The target is FliS, a flagellar secretion chaperone from Bacillaceae.

Target sequence: MEFLTEEAVYKKTPQQLTALLYEGLINSLEEAIASTKKGDYIHANKRLQKANDILRRLGVGLKYDAGIIAHQLDALYNYMAERLIDANVKKDVAMMEEVLTIAKDIANAWNEALKKQPTTNVAAKKAAAYEQFIMTE

Starting minibinder: MLEYLEELLKKYGNNPKIRKIIELLIEIYKIIEEEEKKEGDGEESEEMMAIYIALFIIFMRILNPLIKQ

The predicted pose of the binder on its target:
């Protein structure tokens, strides 16, 4: 666990702040899922509201720092937020877990980009992704 | 792949939600194809490739249940 002072937060790049927001999003979703499973819907609602606030901050923070894919990231964040609203109304853990999986996937990809390393096995990952899509037909 | 996504757009394009997702997939696919042609000329493009692939996979997973009713 990293200790975050105001000075340390102030010095982070926008890309580093985005990674921290993803971490907060993931934690809020995990807490909401745990609370919903226990029937603590007041706490779950509070955690889901925090998750949606973080998604809003992610959208505002784009200011197209993500370059040519800012449009696609914005669409993803909006989908996640709408999905969480519906999940909260229905108390549907599976929908929350769907959003959590998305959050983890994009956060992992973002952290890979921050390391400035080529994605290992890009061709293999791309081929597997395309085959999975085609094979589901 | 592009031809397949364009066929899906013709088939499902009357549904605005599905159309939007397919258009996003087409845009991402084109970005991936263009960035691969650079062969590492820009380190920034290689850094972003993980994000492009992740977005493509995520939107495919969102799309599949909508078109497989």
């Amino acid at each position: 666990m990293e200790f975050l002072t105001e000075e340390a937060v102030y010095k982070k790049t926008p890309q580093q702040l985005t990674a921290l927001l993803y971490e907060g999003l993931i934690n809020s979703l995990e807490e909401a899922i745990a609370s919903t499973k226990k029937g603590d819907y007041i706490h779950a609602n509070k955690r889901l509201q925090k998750a949606n606030d973080i998604l809003r901050r992610l959208g505002v923070g784009l200011k197209y720092d993500a370059g040519i894919i800012a449009h696609q990231l914005d669409a993803l964040y909006n989908y996640m937020a709408e999905r969480l609203i519906d999940a909260n109304v229905k108390k549907d853990v599976a929908m929350m877990e769907e959003v959590l999986t998305i959050a983890k996937d994009i956060a992992n990809a973002w952290n890979e980009a921050l390391k400035k390393q080529p994605t290992t096995n890009v061709a293999a990952k791309k081929a597997a992704a395309y085959e999975q899509f085609i094979m589901t037909e | 792949m592009l031809e397949y996504l364009e066929e899906l757009l013709k088939k499902y394009g009357n549904n605005p939600k599905i159309r939007k997702i397919i258009e996003l997939l087409i845009e991402i696919y084109k970005i991936i194809e263009e960035e691969e042609k650079k062969e590492g000329d820009g380190e920034e493009s290689e850094e972003m490739m993980a994000i492009y692939i992740a977005l493509f996979i995520i939107f495919m997973r969102i799309l599949n249940p909508l078109i497989k009713q």

All structures and binding effects here are computed predictions, not measurements.

Q: In the binder's third helix, Met60 rests on target Ala129 and Phe133, and Asn64 on Phe133. What do Met60→Phe and Asn64→His do?

A: Predicted affinity is far lower, and no reliable pose emerges. Two rings may crowd target Phe133, though neither change is tested alone. The starting design remains the incumbent.

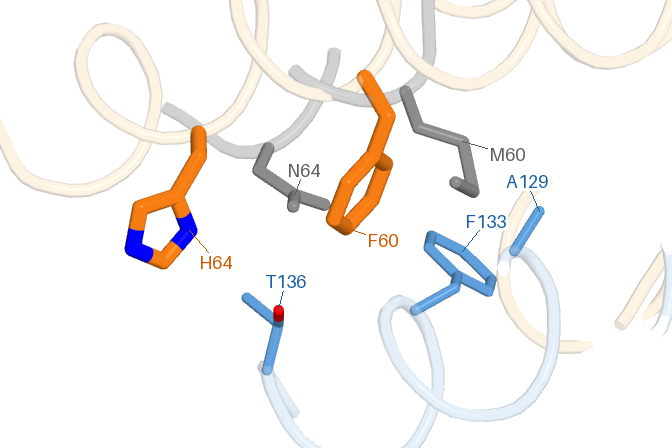
Met60→Phe and Asn64→His near target Ala129 and Phe133, with old side chains gray, new ones orange and target residues blue. The close-ups each come from a single predicted structure, whose polar contacts are dashed; some don't hold up in repeat predictions, and the text doesn't count them.

Q: In the binder's second helix, Leu24 touches target His71, Gln72 and Ala75, while Glu33 pairs with target Lys126. How does Leu24→Asn with Glu33→Tyr fare?

A: The pair is predicted to weaken binding greatly and is dropped. The pose is uncertain, but losing nonpolar packing and a salt bridge together could be responsible.

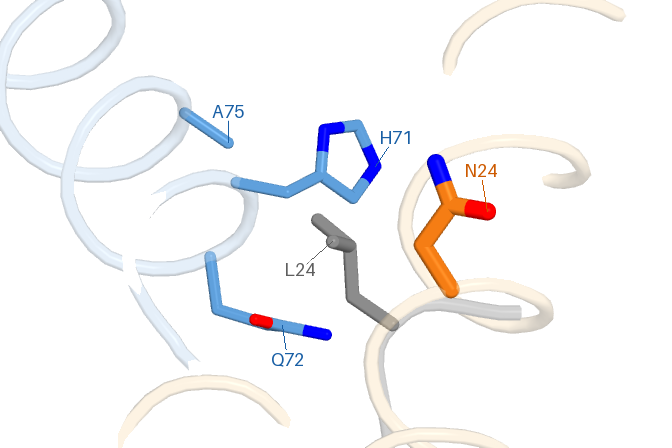
Leu24→Asn beside target His71, Gln72 and Ala75.

Q: Binder Met1 lies against target Tyr130 and Phe133. In the third helix, Phe59 meets target Ala75 and Leu76, and Ile62 meets target Tyr79. What follows from Met1→Ile, Phe59→Tyr and Ile62→Thr?

A: Predicted affinity is much lower, with no trustworthy pose, so the incumbent stays. Two new hydroxyls may suit this largely nonpolar patch poorly.

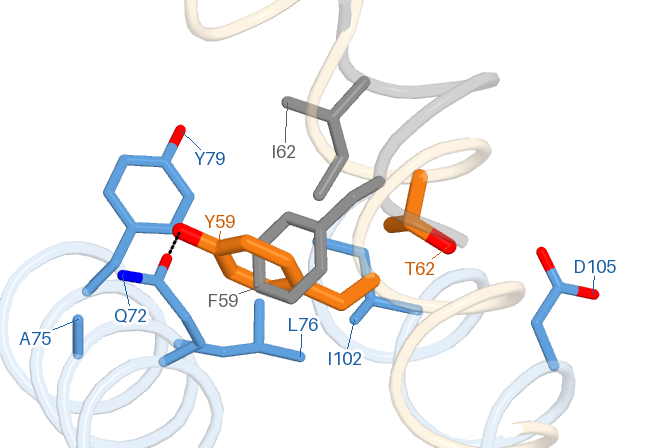
Phe59→Tyr and Ile62→Thr near target Ala75, Leu76 and Tyr79.

Q: Glu47, early in the binder's third helix, touches target Ala113 and Lys116. What about Glu47→Phe?

A: This change is predicted to strengthen binding, and the mutant becomes the incumbent. The ring reaches target Gln15, Trp110, Ala113 and Leu114, probably covering a hydrophobic site better than a carboxylate can. Binder Glu43 now pairs with target Lys116, although a few nearby contacts lapse.

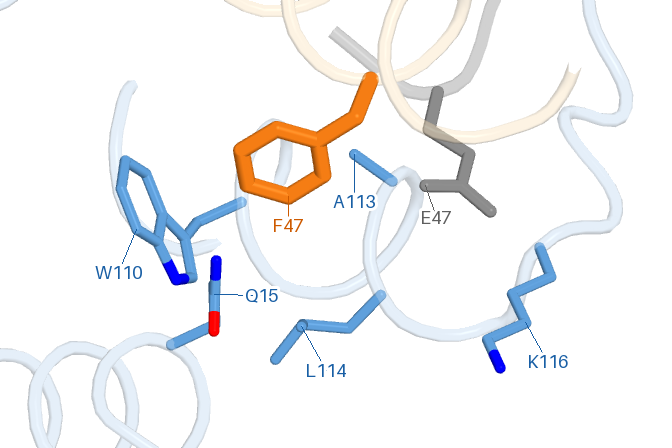
Glu47→Phe among target Gln15, Trp110, Ala113, Leu114 and Lys116.

Q: Tyr4, in the binder's first helix, contacts target Phe133; Ile28, in the second, target Gln72; and Phe59, target Ala75 and Leu76. How do Tyr4→Lys, Ile28→Val and Phe59→Trp compare?

A: Predicted affinity is far lower, and the mutant is set aside. With three sites altered and no dependable pose, the cause is unclear.

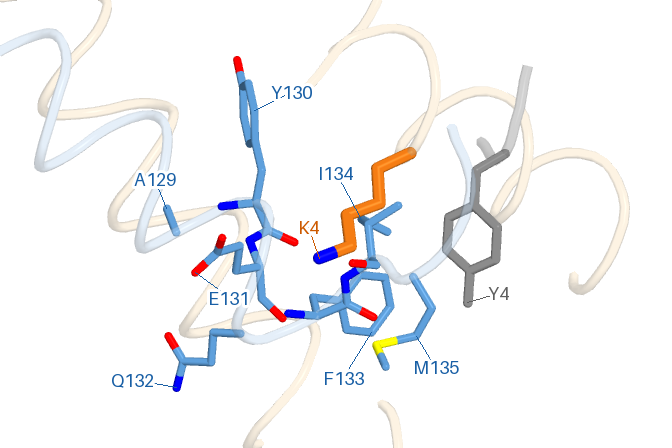
Tyr4→Lys near target Tyr130, Phe133 and Ile134.

Q: Along the binder's third helix, Tyr52 touches target Ile69 and hydrogen-bonds to its backbone, Phe59 sits on target Ala75 and Leu76, and Pro65 has no stable contact. What comes of Tyr52→Leu, Phe59→Trp and Pro65→Arg?

A: Predicted affinity is higher, and all three carry forward. Leu52 keeps the packing against target Ile69, and Trp59 extends to target Tyr79. Wider aromatic coverage and removal of a helix-disrupting proline may outweigh Arg65's approach to the similarly charged target Arg83 and some lost contacts at target Ala129 and Phe133. No single change can take the credit.

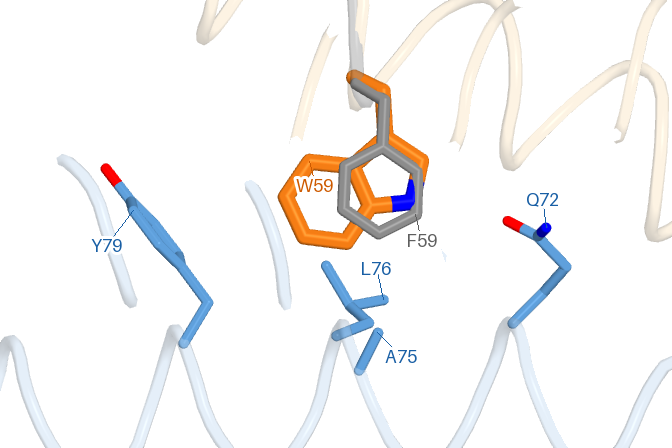
Phe59→Trp beside target Gln72, Ala75, Leu76 and Tyr79.

Q: At the start of the binder's third helix, Glu43 now only grazes target Lys116, while Met48 lies on target Ile68 and Ile69. What is the effect of Glu43→Lys and Met48→Leu?

A: Predicted affinity is about the same, so the incumbent stands. Leu48 covers both isoleucines, and Lys43 finds no lasting partner, suggesting that Glu43 contributes little.

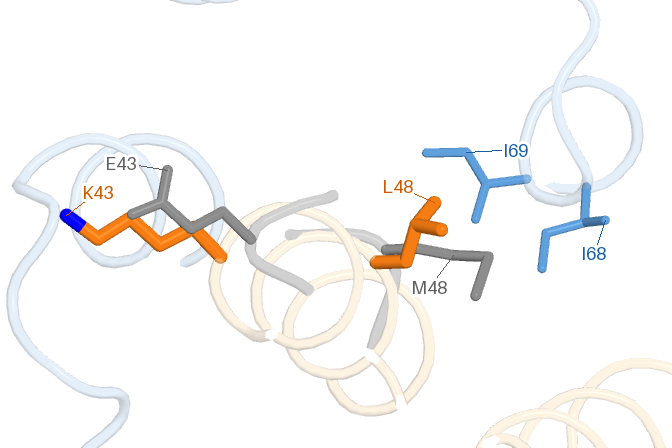
Met48→Leu and Glu43→Lys, with target Ile68 and Ile69.

Q: Binder Glu27 hydrogen-bonds to target His71 and Gln72, and Ile28 leans on that glutamine. In the third helix, Ile58 contacts target Ile102, Asp105 and Ile106. What happens with Glu27→Met, Ile28→Asp and Ile58→Leu?

A: They are predicted to weaken binding sharply and are discarded. Met27 touches target His71 without hydrogen bonding, Asp28 hardly reaches target Gln72, and Leu58 loses target Ile102. Any of these losses could matter.

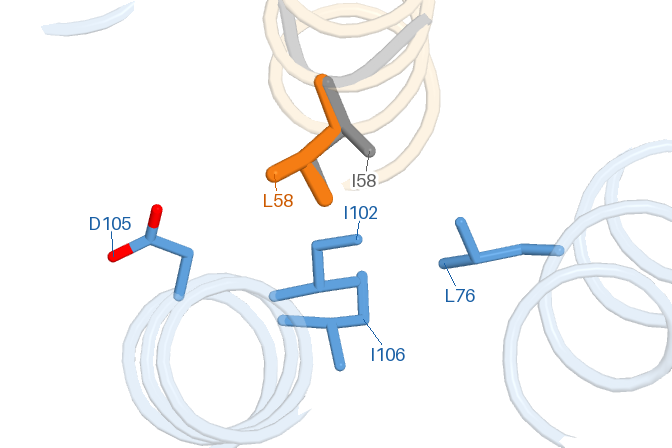
Ile58→Leu near target Leu76, Ile102, Asp105 and Ile106.

Q: Ile62, in the binder's third helix, nestles against target Tyr79 and Ile102. How does Ile62→Tyr do?

A: Predicted affinity is much lower, so isoleucine stays. Tyrosine gives up both contacts and touches target Glu98 instead. The site seems to suit a compact nonpolar side chain better than a long, rigid ring.

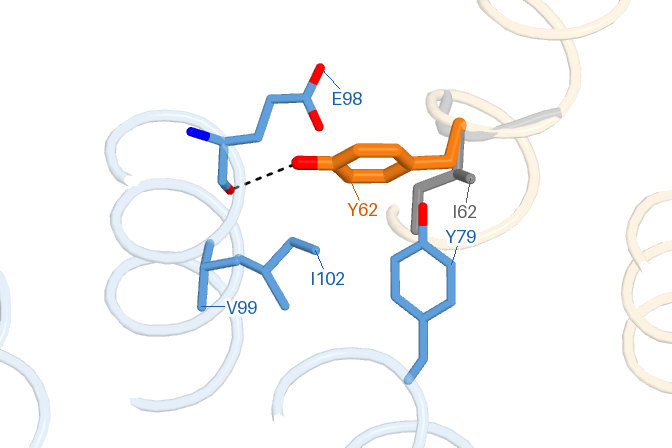
Ile62→Tyr near target Tyr79, Glu98 and Ile102.

Q: Binder Tyr4 has no persistent contact in the incumbent, and third-helix Ala50 just brushes target Ala113. What do Tyr4→Lys and Ala50→Ile bring?

A: Together they are predicted to strengthen binding, giving a new incumbent. Lys4 hydrogen-bonds to the backbone of target Phe133, Ile134 and Thr136. Ile50 meets target Ala109, Ala113 and Val122, plausibly filling space that alanine leaves empty. Binder Leu5 and Leu8 also regain target Phe133. Since Lys4 and Trp59 are both accommodated here, their earlier setback may reflect Ile28→Val or the different background.

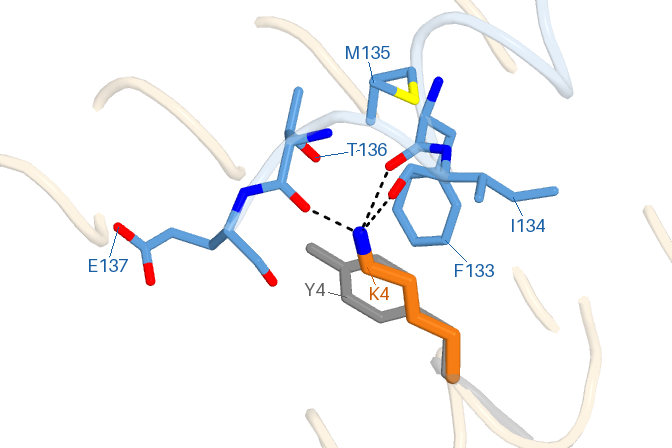
Tyr4→Lys beside target Phe133, Ile134 and Thr136.

Q: Ile53, in the binder's third helix, rests against target Lys125 and Lys126. Where does Ile53→Gln lead?

A: Predicted affinity barely moves, and the incumbent is kept. Gln53 makes no regular contact, and binder Lys4 loses two hydrogen bonds. Packing against these flexible lysines apparently adds little.

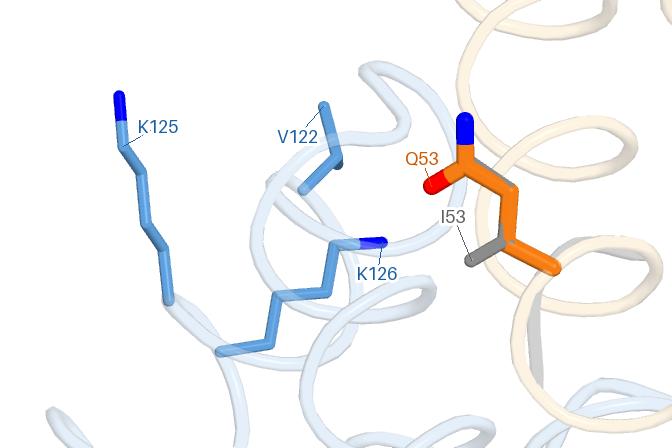
Ile53→Gln near target Val122, Lys125 and Lys126.

Q: Binder Gly40 sits in a loop without target contacts, Met48 touches target Ile68 and Ile69, and third-helix Ile57 touches target Ala129. What of Gly40→Asp, Met48→Ser and Ile57→Arg?

A: The mutant is predicted to bind about as well and is not adopted. Asp40 stays unengaged, Ser48 retains only target Ile68, and Arg57 still meets target Ala129, perhaps through its nonpolar stem.

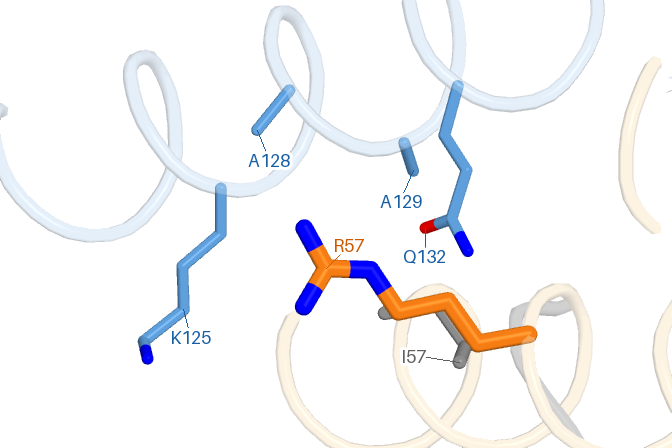
Ile57→Arg near target Lys125, Ala129 and Gln132.

Q: Binder Met48 covers target Ile68 and Ile69, Ile53 touches target Lys125 and Lys126, and Lys68, ending the third helix, has no steady partner. How do Met48→Ser, Ile53→Gln and Lys68→Asn fare?

A: Predicted affinity is essentially unchanged, as is the incumbent. Ser48 only skims the isoleucines, and neither Gln53 nor Asn68 engages the target. These positions appear peripheral.

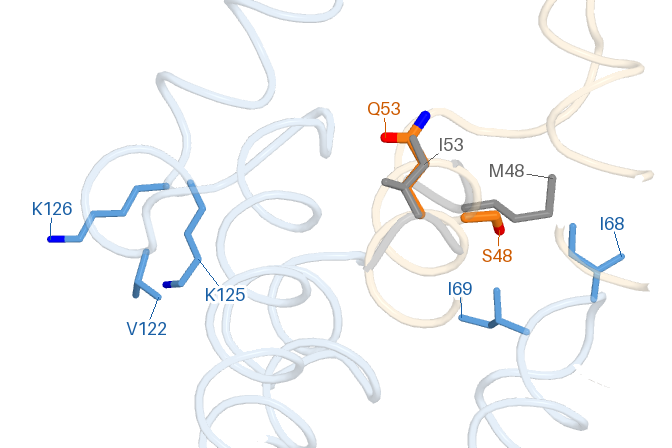
Ile53→Gln and Met48→Ser, with target Ile68, Ile69, Lys125 and Lys126.

Q: Neither Glu34, in the binder's second helix, nor its Lys68 holds a target contact. What results from Glu34→Asp and Lys68→Asn?

A: Predicted affinity stays level, and neither is kept. Both new residues remain clear of the target, which probably explains the indifference, though some packing on target Ile68 and Ile69 fades.

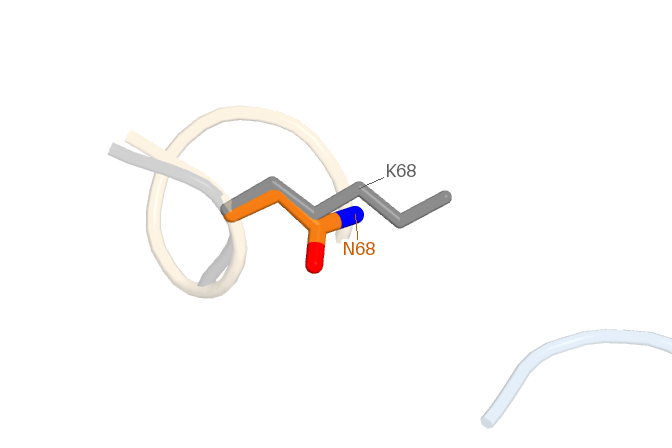
Lys68→Asn, with no target residue close enough to draw.

Q: Binder Lys4 touches target Phe133 and hydrogen-bonds to the nearby backbone, while third-helix Glu46 has no fixed partner. What do Lys4→Leu and Glu46→Gln do?

A: There is little difference in predicted affinity, so the incumbent holds. Leu4 lies against target Phe133 and Glu137, and Gln46 grazes target Gln117, Thr120 and Val122. Lysine's hydrogen bonds look replaceable, hinting that Ile50 may matter more in the earlier gain.

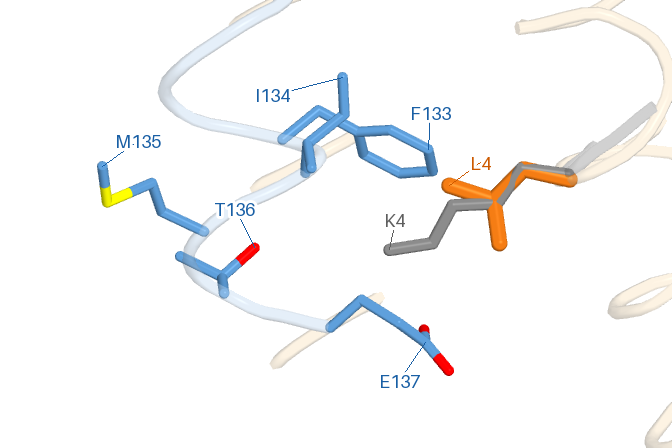
Lys4→Leu beside target Phe133, Thr136 and Glu137.

Q: Binder Glu33 now brushes target Tyr130. In the third helix, Arg61 forms a salt bridge with target Asp105, and Leu63 has no consistent contact. What about Glu33→Leu, Arg61→Ile and Leu63→Pro?

A: This mutant is predicted to weaken binding severely and is dropped. No credible pose emerges. Isoleucine cannot make the salt bridge, and proline probably distorts the main binding helix, but their effects cannot be separated.

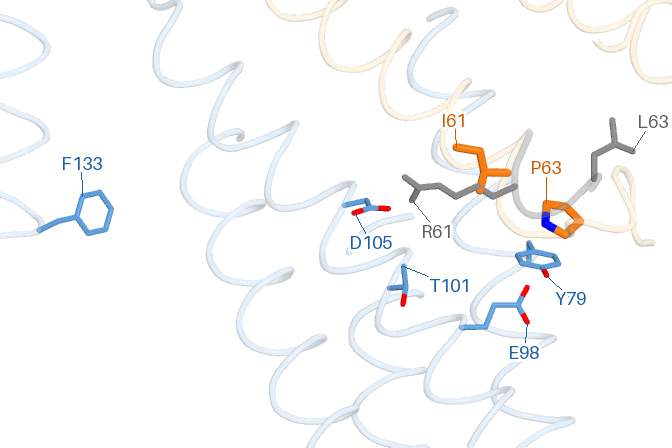
Arg61→Ile and Leu63→Pro, with target Tyr79, Asp105 and Phe133.

The best design carries Tyr4→Lys, Glu47→Phe, Ala50→Ile, Tyr52→Leu, Phe59→Trp and Pro65→Arg. Its modelled interface is confident, and its predicted affinity is far higher than the starting design's.

Final sequence: MLEKLEELLKKYGNNPKIRKIIELLIEIYKIIEEEEKKEGDGEESEFMMIILIALFIIWMRILNRLIKQ

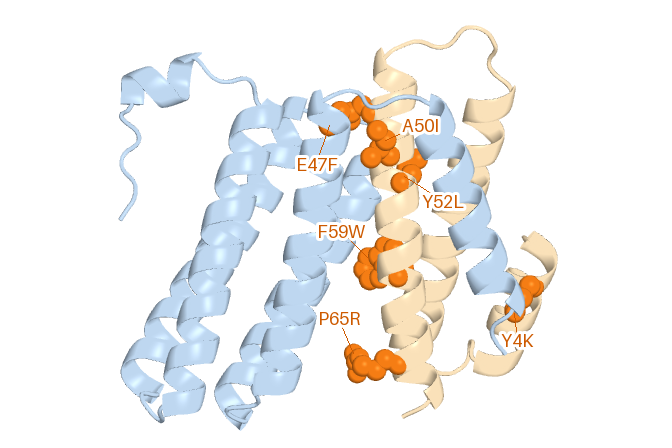
The final complex, with the target pale blue, the binder pale orange and side chains that differ from the start as orange spheres.

The predictions favor a largely hydrophobic face along the binder's third helix. The clearest preferences are phenylalanine at 47, against target Trp110 and Leu114, and compact isoleucine at 62, against target Tyr79 and Ile102. Grouped changes also support isoleucine at 50, by target Ala109 and Ala113, and tryptophan at 59, over target Leu76 and Tyr79. Binder Ile51, Leu55 and Ile58 fill out this face, while Phe56, Met60 and the first helix surround target Phe133.

Polar contacts border the packing. Binder Glu27 hydrogen-bonds to target His71 and Gln72, and binder Glu36, Arg61 and Arg65 pair with target Lys126, Asp105 and Glu98, respectively. Binder positions 48, 53, 57 and 68 tolerate polar replacements, and position 4 takes lysine or leucine.

The predictions argue against tyrosine at binder position 62. Less certainly, because the changes come in groups, they discourage smaller or polar residues at 24 and 28, rings at both 60 and 64, loss of Arg61, and proline within the binding helix.